Biochemist: The target is a BLUF domain-containing protein from Erythrobacteraceae: MQGSRLHQLVYVSTAAKLDEGDIAAILATAQRRNESQEITGFLLYNGRNFLQLVEGDEARLLNLCARLANDPRHTGMVITSNIAIEERAYPDWTMNLIGWVDDVDTRMARISERIGDRLNNDVQRFVLNFAALN

The starting minibinder is: MIEIVADSDEEEKEPAKEFFRKIKENGVNKYSFKFKARKSDNLLDYTVTYPNGKGEEKTFSFQMFPYGDPKDAIAIIAFLFVNAIRREQ

Predicted starting complex, target first:
Amino acid sequence: MQGSRLHQLVYVSTAAKLDEGDIAAILATAQRRNESQEITGFLLYNGRNFLQLVEGDEARLLNLCARLANDPRHTGMVITSNIAIEERAYPDWTMNLIGWVDDVDTRMARISERIGDRLNNDVQRFVLNFAALN
Amino acid sequence: MIEIVADSDEEEKEPAKEFFRKIKENGVNKYSFKFKARKSDNLLDYTVTYPNGKGEEKTFSFQMFPYGDPKDAIAIIAFLFVNAIRREQ
Repeated sequence: MQGSRLHQLVYVSTAAKLDEGDIAAILATAQRRNESQEITGFLLYNGRNFLQLVEGDEARLLNLCARLANDPRHTGMVITSNIAIEERAYPDWTMNLIGWVDDVDTRMARISERIGDRLNNDVQRFVLNFAALN
Repeated sequence: MIEIVADSDEEEKEPAKEFFRKIKENGVNKYSFKFKARKSDNLLDYTVTYPNGKGEEKTFSFQMFPYGDPKDAIAIIAFLFVNAIRREQ
């Protein structure tokens, strides 16, 4: 039953040295790709590591991860969650870059507010643990 | 204390060795761990089993592709694992 399985996947990667223009280009490319492949989600970037939560057809999500793992602009790639879901948590977000604030307390409050209470407890805890890193 | 269980491929064992080196660097060195590695569908599946403070077995799982240099990904996932364990205290 290909295409009838909606999945939510979380992955973390380490980017090679990137400047502000590189991040904007990566985001623009991800938004175009996600729109064309019916992928939704969000992105965190702390200056070194990306965390992405993506939703869509499982085969398309895994293909996306495989392409990113082969991209020379990234080093290392780890999938930390891949679960079937009944409905998208972020259906209107083609790829939403959630802003990163240096103050940890402000950052945690903003990220928690933006992601809401739409994730299962284990996934939400993992995302917030990532957000708490320096 | 550390038991690594993998298919006979050395490639599957090197990420496990790096993971435990990193968690030891982060001060986690008194737990008994089981590390299971297996290959499925072009992915390497890793499961770390550890006891919580109540004697219950808990698992922490992640997947990686079998190509590229995993060291940076292993470093961050090991750090996140250490934080997850500490929050369970």

All structures and binding outcomes here are computed, not measured.

The first round changes binder alanine 73 to glycine, in helix 2, where the alanine rests against target Gly76, Met77 and Val78. Is the target predicted to be held more firmly?

Structural biologist: Yes, more firmly, and this becomes the reference, the design we build on and compare against. Gly73 only grazes target Gly76 and Val78, and binder Ile76 loses target Val12. Those losses don't explain the gain, though the helix may sit more comfortably without the methyl group.

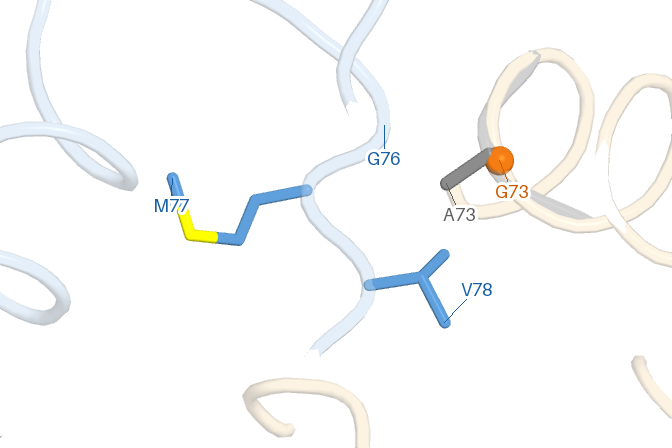
Alanine 73 to glycine near target Gly76, Met77 and Val78, with the old residue gray, the new orange and the target blue. Only one of the repeated predictions is pictured each time, with dashes for its possible hydrogen bonds; only those that persist from model to model count as bonds in the text.

Biochemist: Next come leucine 43 to tyrosine and glutamine 63 to leucine. Loop residue Leu43 brushes target Ile79, while Gln63, in strand 4, shares a backbone hydrogen bond with it. Does the pair favor or disfavor binding?

Structural biologist: It strongly disfavors predicted binding. No reliable bound arrangement emerges, so there are no contacts to explain why.

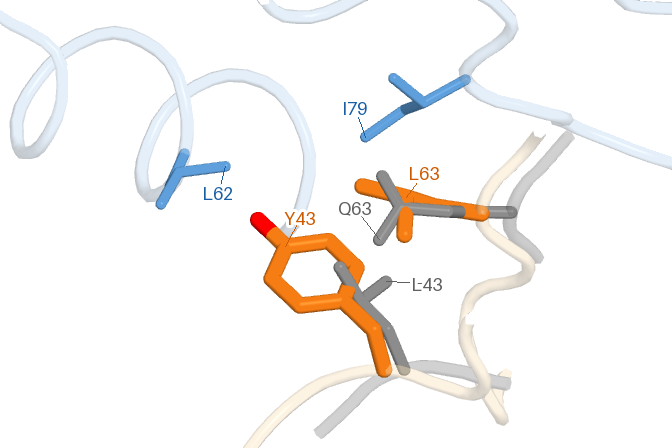
Glutamine 63 to leucine and leucine 43 to tyrosine, with target Leu62 and Ile79.

Biochemist: What's the verdict on phenylalanine 60 to leucine with phenylalanine 65 to tryptophan? The first ring meets target Phe126; the second covers target Cys65, Ala66, Ala69 and Met77.

Structural biologist: Unfavorable: much weaker predicted binding, with no dependable placement of the binder. Leucine may be too short or tryptophan too bulky, but the effects can't be separated.

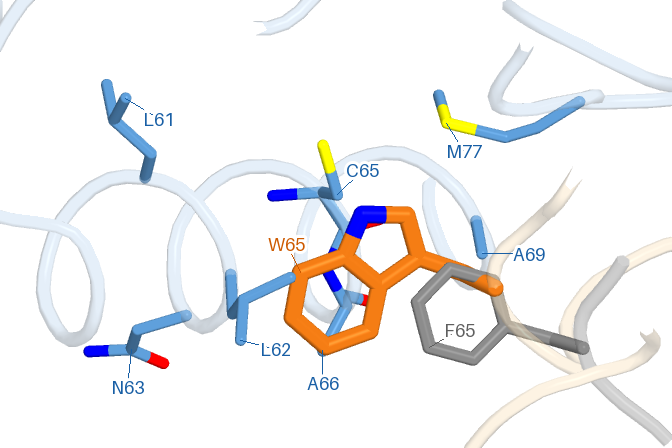
Phenylalanine 65 to tryptophan, overlaid on the earlier pose, near target Cys65, Ala66, Ala69 and Met77.

Biochemist: Do aspartate 72 to lysine and alanine 75 to glutamate cost us anything? In helix 2, Asp72 hydrogen-bonds to target Thr75, and Ala75 has no lasting contact.

Structural biologist: No, predicted binding improves, and both enter the reference. Lys72 lies along target Thr14, Thr75 and Gly76, while Glu75 finds no steady partner. The binder's loop gains hydrogen bonds: Tyr67 to target Ala66's backbone, Gly68 to target Gly76's backbone, and Asp69 to target Thr75. Lysine's long hydrocarbon stem may suit this patch, though neither replacement is tested alone.

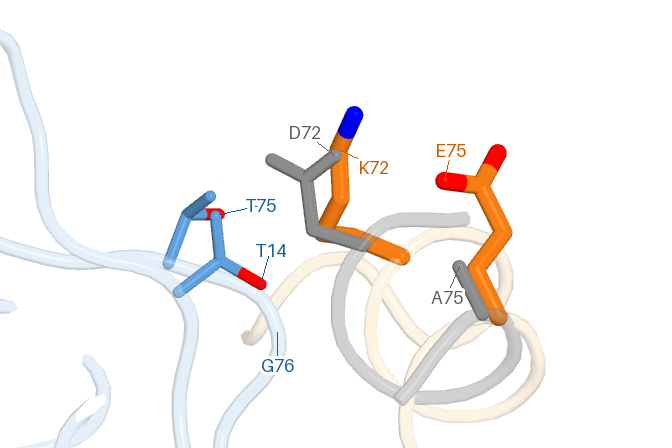
Aspartate 72 to lysine and alanine 75 to glutamate, with target Thr14, Thr75 and Gly76.

Biochemist: I'm curious whether lysine 58 to asparagine with phenylalanine 65 to methionine gives a firmer hold. Lys58 sits near the similarly charged target Arg125, and Phe65 now touches target Cys65, Ala66, Ala69 and Ile79.

Structural biologist: No, the modelled hold is far looser. Asn58 has no stable contact, and Met65 keeps only target Cys65. Binder Leu43 gains target Ile79, but binder Tyr67 and Gly68 lose their hydrogen bonds. Losing the ring probably outweighs any relief from repulsion.

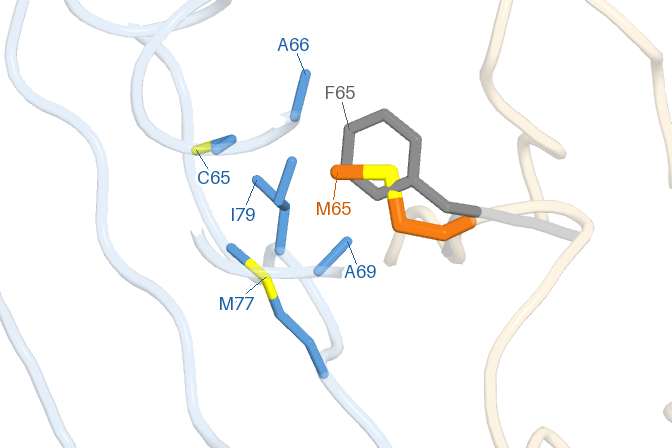
Phenylalanine 65 to methionine, with target Cys65, Ala66, Ala69, Met77 and Ile79.

Biochemist: Comment on isoleucine 77 to methionine with arginine 87 to histidine. The original helix residues contact target Val78 and Ala132, respectively.

Structural biologist: The pair disfavors computed binding. Met77 reaches target Val78 and Thr80, but His87 only skims target Asn129. Binder Phe60 loses target Phe126 and binder Asn83 loses target Leu133, which may cost more than methionine adds.

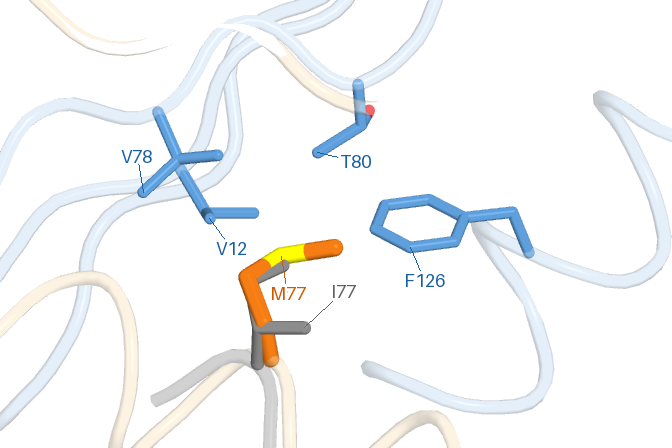
Isoleucine 77 to methionine, with target Val12, Val78, Thr80 and Phe126.

Biochemist: What's the verdict on asparagine 83 to methionine and alanine 84 to serine? Asn83 leans on target Leu133, and Ala84 just reaches target Asn129.

Structural biologist: Indifferent: no real predicted change, so the reference stays. Met83 touches target Asn129 and Leu133, and Ser84 remains marginal. Gains and losses elsewhere may cancel: binder Ile77 picks up target Phe126, for example, while binder Phe65 lets go of target Ile79.

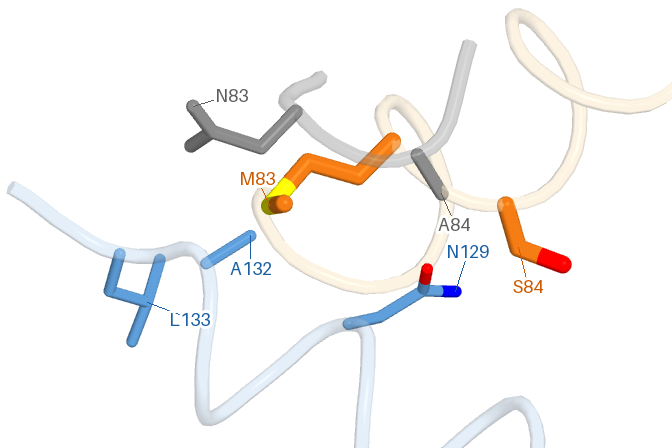
Asparagine 83 to methionine and alanine 84 to serine, with target Asn129, Ala132 and Leu133.

Biochemist: Is there a cost to phenylalanine 60 to glutamate with tyrosine 67 to phenylalanine? Phe60 meets target Phe126; Tyr67 bonds to target Ala66 and lies against target Ala69 and Asn70.

Structural biologist: Yes, a large predicted loss, leaving no trustworthy pose. Placing a charge beside an aromatic ring and removing a hydrogen-bonding hydroxyl could each contribute.

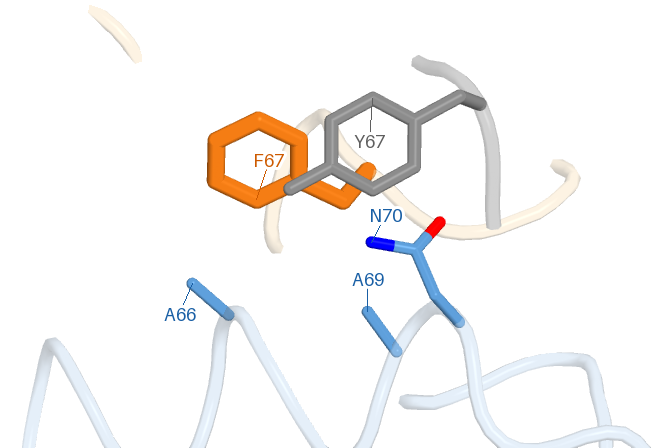
Tyrosine 67 to phenylalanine, with target Ala66, Ala69 and Asn70.

Biochemist: Do phenylalanine 65 to glutamine and lysine 72 to leucine tighten binding? The ring covers the target's Cys65 patch, and the lysine spans target Thr14, Thr75 and Gly76.

Structural biologist: No, binding is expected to be far weaker, and the binder's position is uncertain. Polar glutamine probably suits that nonpolar patch poorly, although leucine may share the blame.

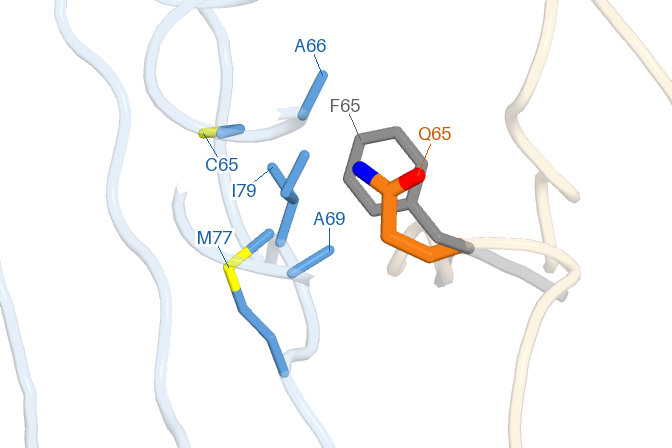
Phenylalanine 65 to glutamine, with target Cys65, Ala66, Ala69, Met77 and Ile79.

Biochemist: This round pairs phenylalanine 60 to histidine with glycine 68 to leucine. Phe60 contacts target Phe126, and Gly68 bonds backbone to backbone with target Gly76. Is binding favored or disfavored?

Structural biologist: Heavily disfavored in the prediction. His60 has no steady partner, and Leu68 trades the backbone bond for contact with target Ala69. Binder Tyr67 and Asp69 lose their hydrogen bonds too, suggesting the loop needs glycine's flexibility, though the lost aromatic contact may also matter.

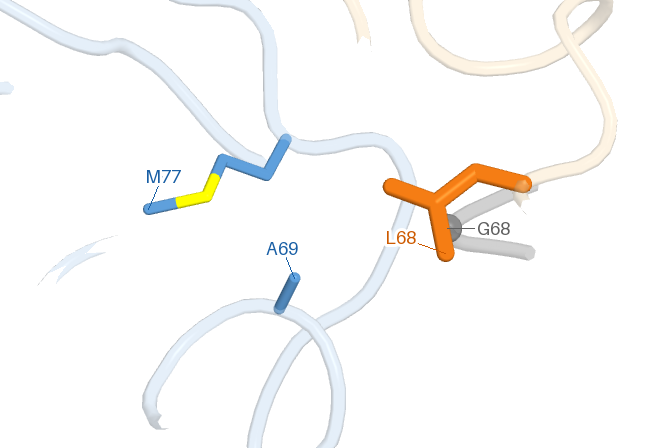
Glycine 68 to leucine, with target Ala69 and Met77.

Biochemist: And the verdict on lysine 58 to glutamine, near target Arg125, with phenylalanine 65 to leucine, on the target's Cys65 patch?

Structural biologist: Unfavorable: much weaker modelled binding. Gln58 makes no lasting contact, Leu65 merely grazes target Cys65, Ala69 and Met77, and binder Tyr67 and Gly68 lose their hydrogen bonds. As with methionine, being hydrophobic seems insufficient at position 65.

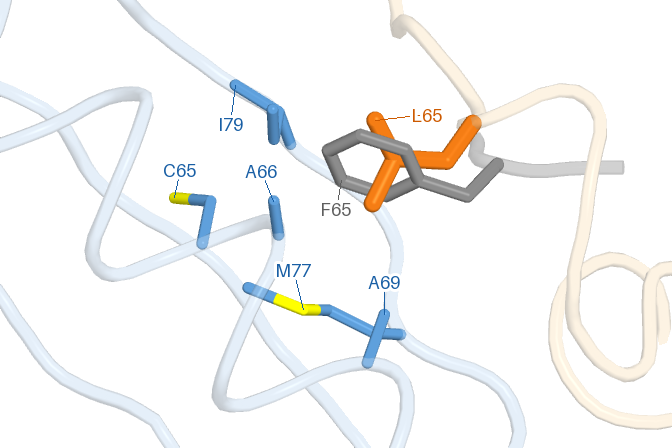
Phenylalanine 65 to leucine, with target Cys65, Ala66, Ala69, Met77 and Ile79.

Biochemist: Does leucine 43 to tyrosine alone cost anything? In this reference, Leu43 has no consistent target contact.

Structural biologist: Yes, predicted binding falls sharply. Tyr43 reaches target Ile79 and binder Ile76 gains target Thr14, but binder Tyr67, Gly68 and Asp69 lose their hydrogen bonds. The larger ring may shift the binder enough to unseat that loop.

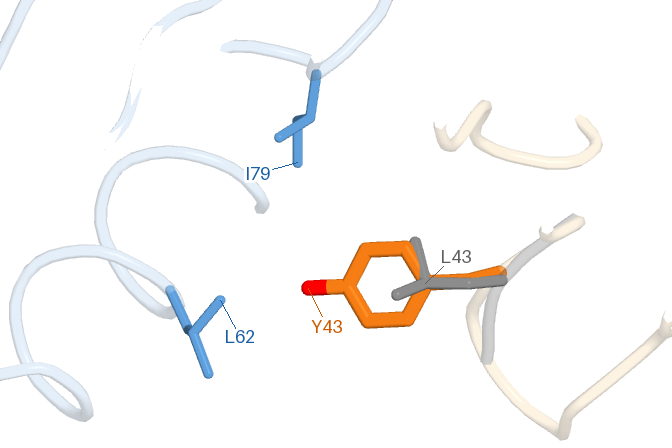
Leucine 43 to tyrosine, with target Leu62 and Ile79.

Biochemist: Is the grip firmer with phenylalanine 62 to valine and methionine 64 to glutamine? Both original residues press on target Val78 from strand 4.

Structural biologist: No, the computed grip is far weaker, with no convincing complex. One smaller and one more polar side chain probably leave that valine poorly covered.

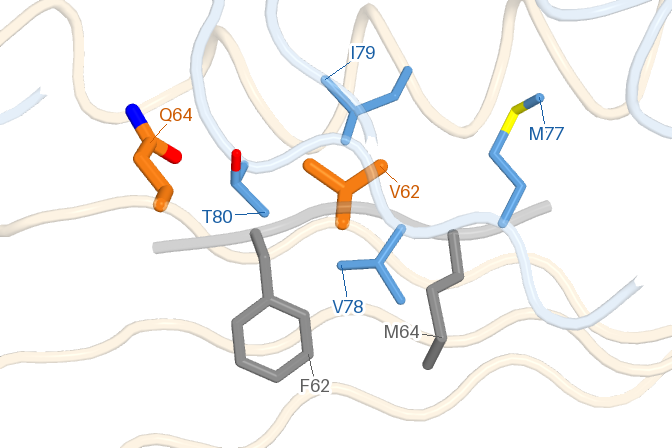
Phenylalanine 62 to valine and methionine 64 to glutamine, with target Met77, Val78, Ile79 and Thr80.

Biochemist: Binder Phe79 rests on target Leu133. Does phenylalanine 79 to arginine favor or disfavor binding?

Structural biologist: Neither, by prediction, and it isn't kept. Arg79 approaches the like charge of target Arg48, and binder Tyr67, Asn83 and Arg87 lose interactions, while binder Ile77 gains target Phe126. The contacts don't readily explain this tolerance.

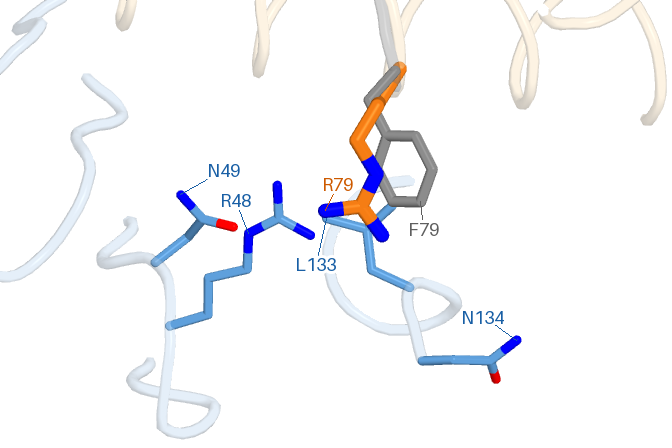
Phenylalanine 79 to arginine, with target Arg48, Asn49, Leu133 and Asn134.

Biochemist: What's the verdict on isoleucine 76 to leucine? That helix residue touches target Val12 and Asn49.

Structural biologist: Indifferent: predicted binding is about the same, and the reference stands. Leu76 touches target Val12 and Ser13, while binder Leu80 loses target Phe130. Either isomer appears to fit.

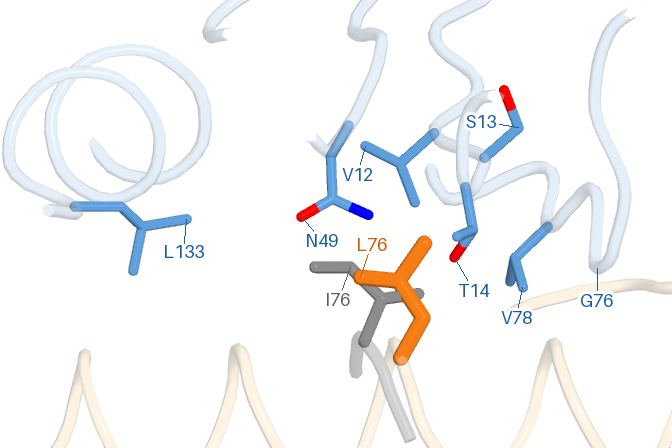
Isoleucine 76 to leucine, with target residues including Val12, Ser13 and Asn49.

Biochemist: Do we lose anything with asparagine 83 to isoleucine and alanine 84 to glutamine? Asn83 contacts target Leu133, and Ala84 brushes target Asn129.

Structural biologist: No, we gain predicted binding, and this becomes the reference. Ile83 sits against target Asn129 and Leu133, Gln84 lightly touches target Arg125 and Asn129, and binder Ile77 gains target Phe126. Binder Tyr67 and Asp69 lose their hydrogen bonds, so those seem dispensable. Isoleucine may fit snugly, but methionine reaches the same partners without a gain, and glutamine could contribute.

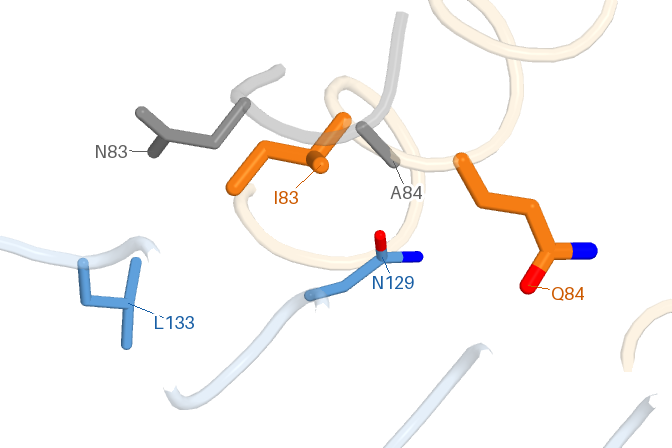
Asparagine 83 to isoleucine and alanine 84 to glutamine, with target Asn129 and Leu133.

Biochemist: Is the target held more firmly after glycine 73 to valine and isoleucine 83 to threonine? Gly73 skims target Gly76 and Val78; Ile83 meets target Asn129 and Leu133.

Structural biologist: No, far less firmly in the model. Val73 contacts target Ser13, Gly76, Met77 and Val78, but binder Lys72 loses target Thr75 and Gly76, and binder Ile76 loses target Val12. Thr83 keeps only target Asn129. Valine may wedge the helix away, while threonine offers less nonpolar surface.

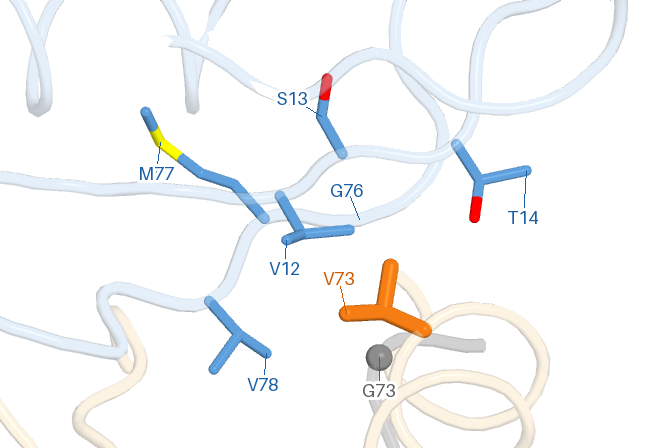
Glycine 73 to valine, with target residues including Ser13, Gly76, Met77 and Val78.

Biochemist: Which design comes out best?

Structural biologist: The one carrying Lys72, Gly73, Glu75, Ile83 and Gln84, which has a confidently modelled interface and far better predicted binding than the start: MIEIVADSDEEEKEPAKEFFRKIKENGVNKYSFKFKARKSDNLLDYTVTYPNGKGEEKTFSFQMFPYGDPKKGIEIIAFLFVIQIRREQ

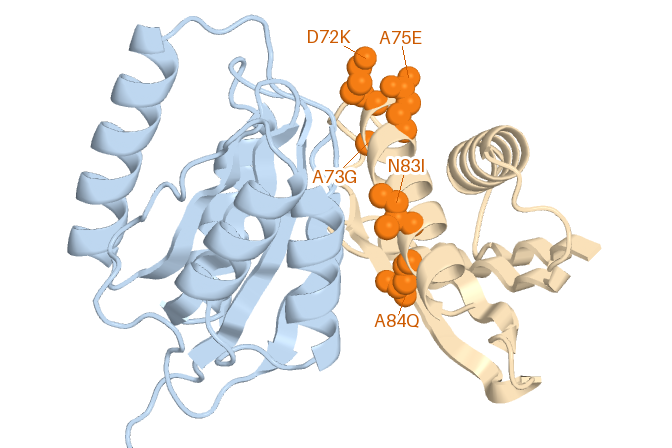
The final complex, with the target pale blue, the binder pale orange and side chains that differ from the start as orange spheres.

Biochemist: So what does this target want from a binder?

Structural biologist: The predictions favor a strand, a loop and a helix covering mostly nonpolar surface. On the strand, binder Gln63 pairs its backbone with target Ile79, hydrophobic Phe62 and Met64 cover target Val78, and aromatic Phe60 meets target Phe126. In the loop, they favor keeping Phe65 and Tyr67 around target Ala69, followed by flexible Gly68.

Along the helix, they favor glycine at 73, with aliphatic Ile76, Ile77 and Leu80 facing target Val12, Val78 and Phe126. Lys72 with Glu75, and Ile83 with Gln84, help as pairs. Position 76 tolerates leucine, and 79 tolerates arginine.

They argue against tyrosine at 43 and, on evidence from paired replacements only, against bulk at 68 or 73 and against replacing binder Phe60, Phe62 or Phe65. An added contact seems of little use if it unseats the surrounding interface.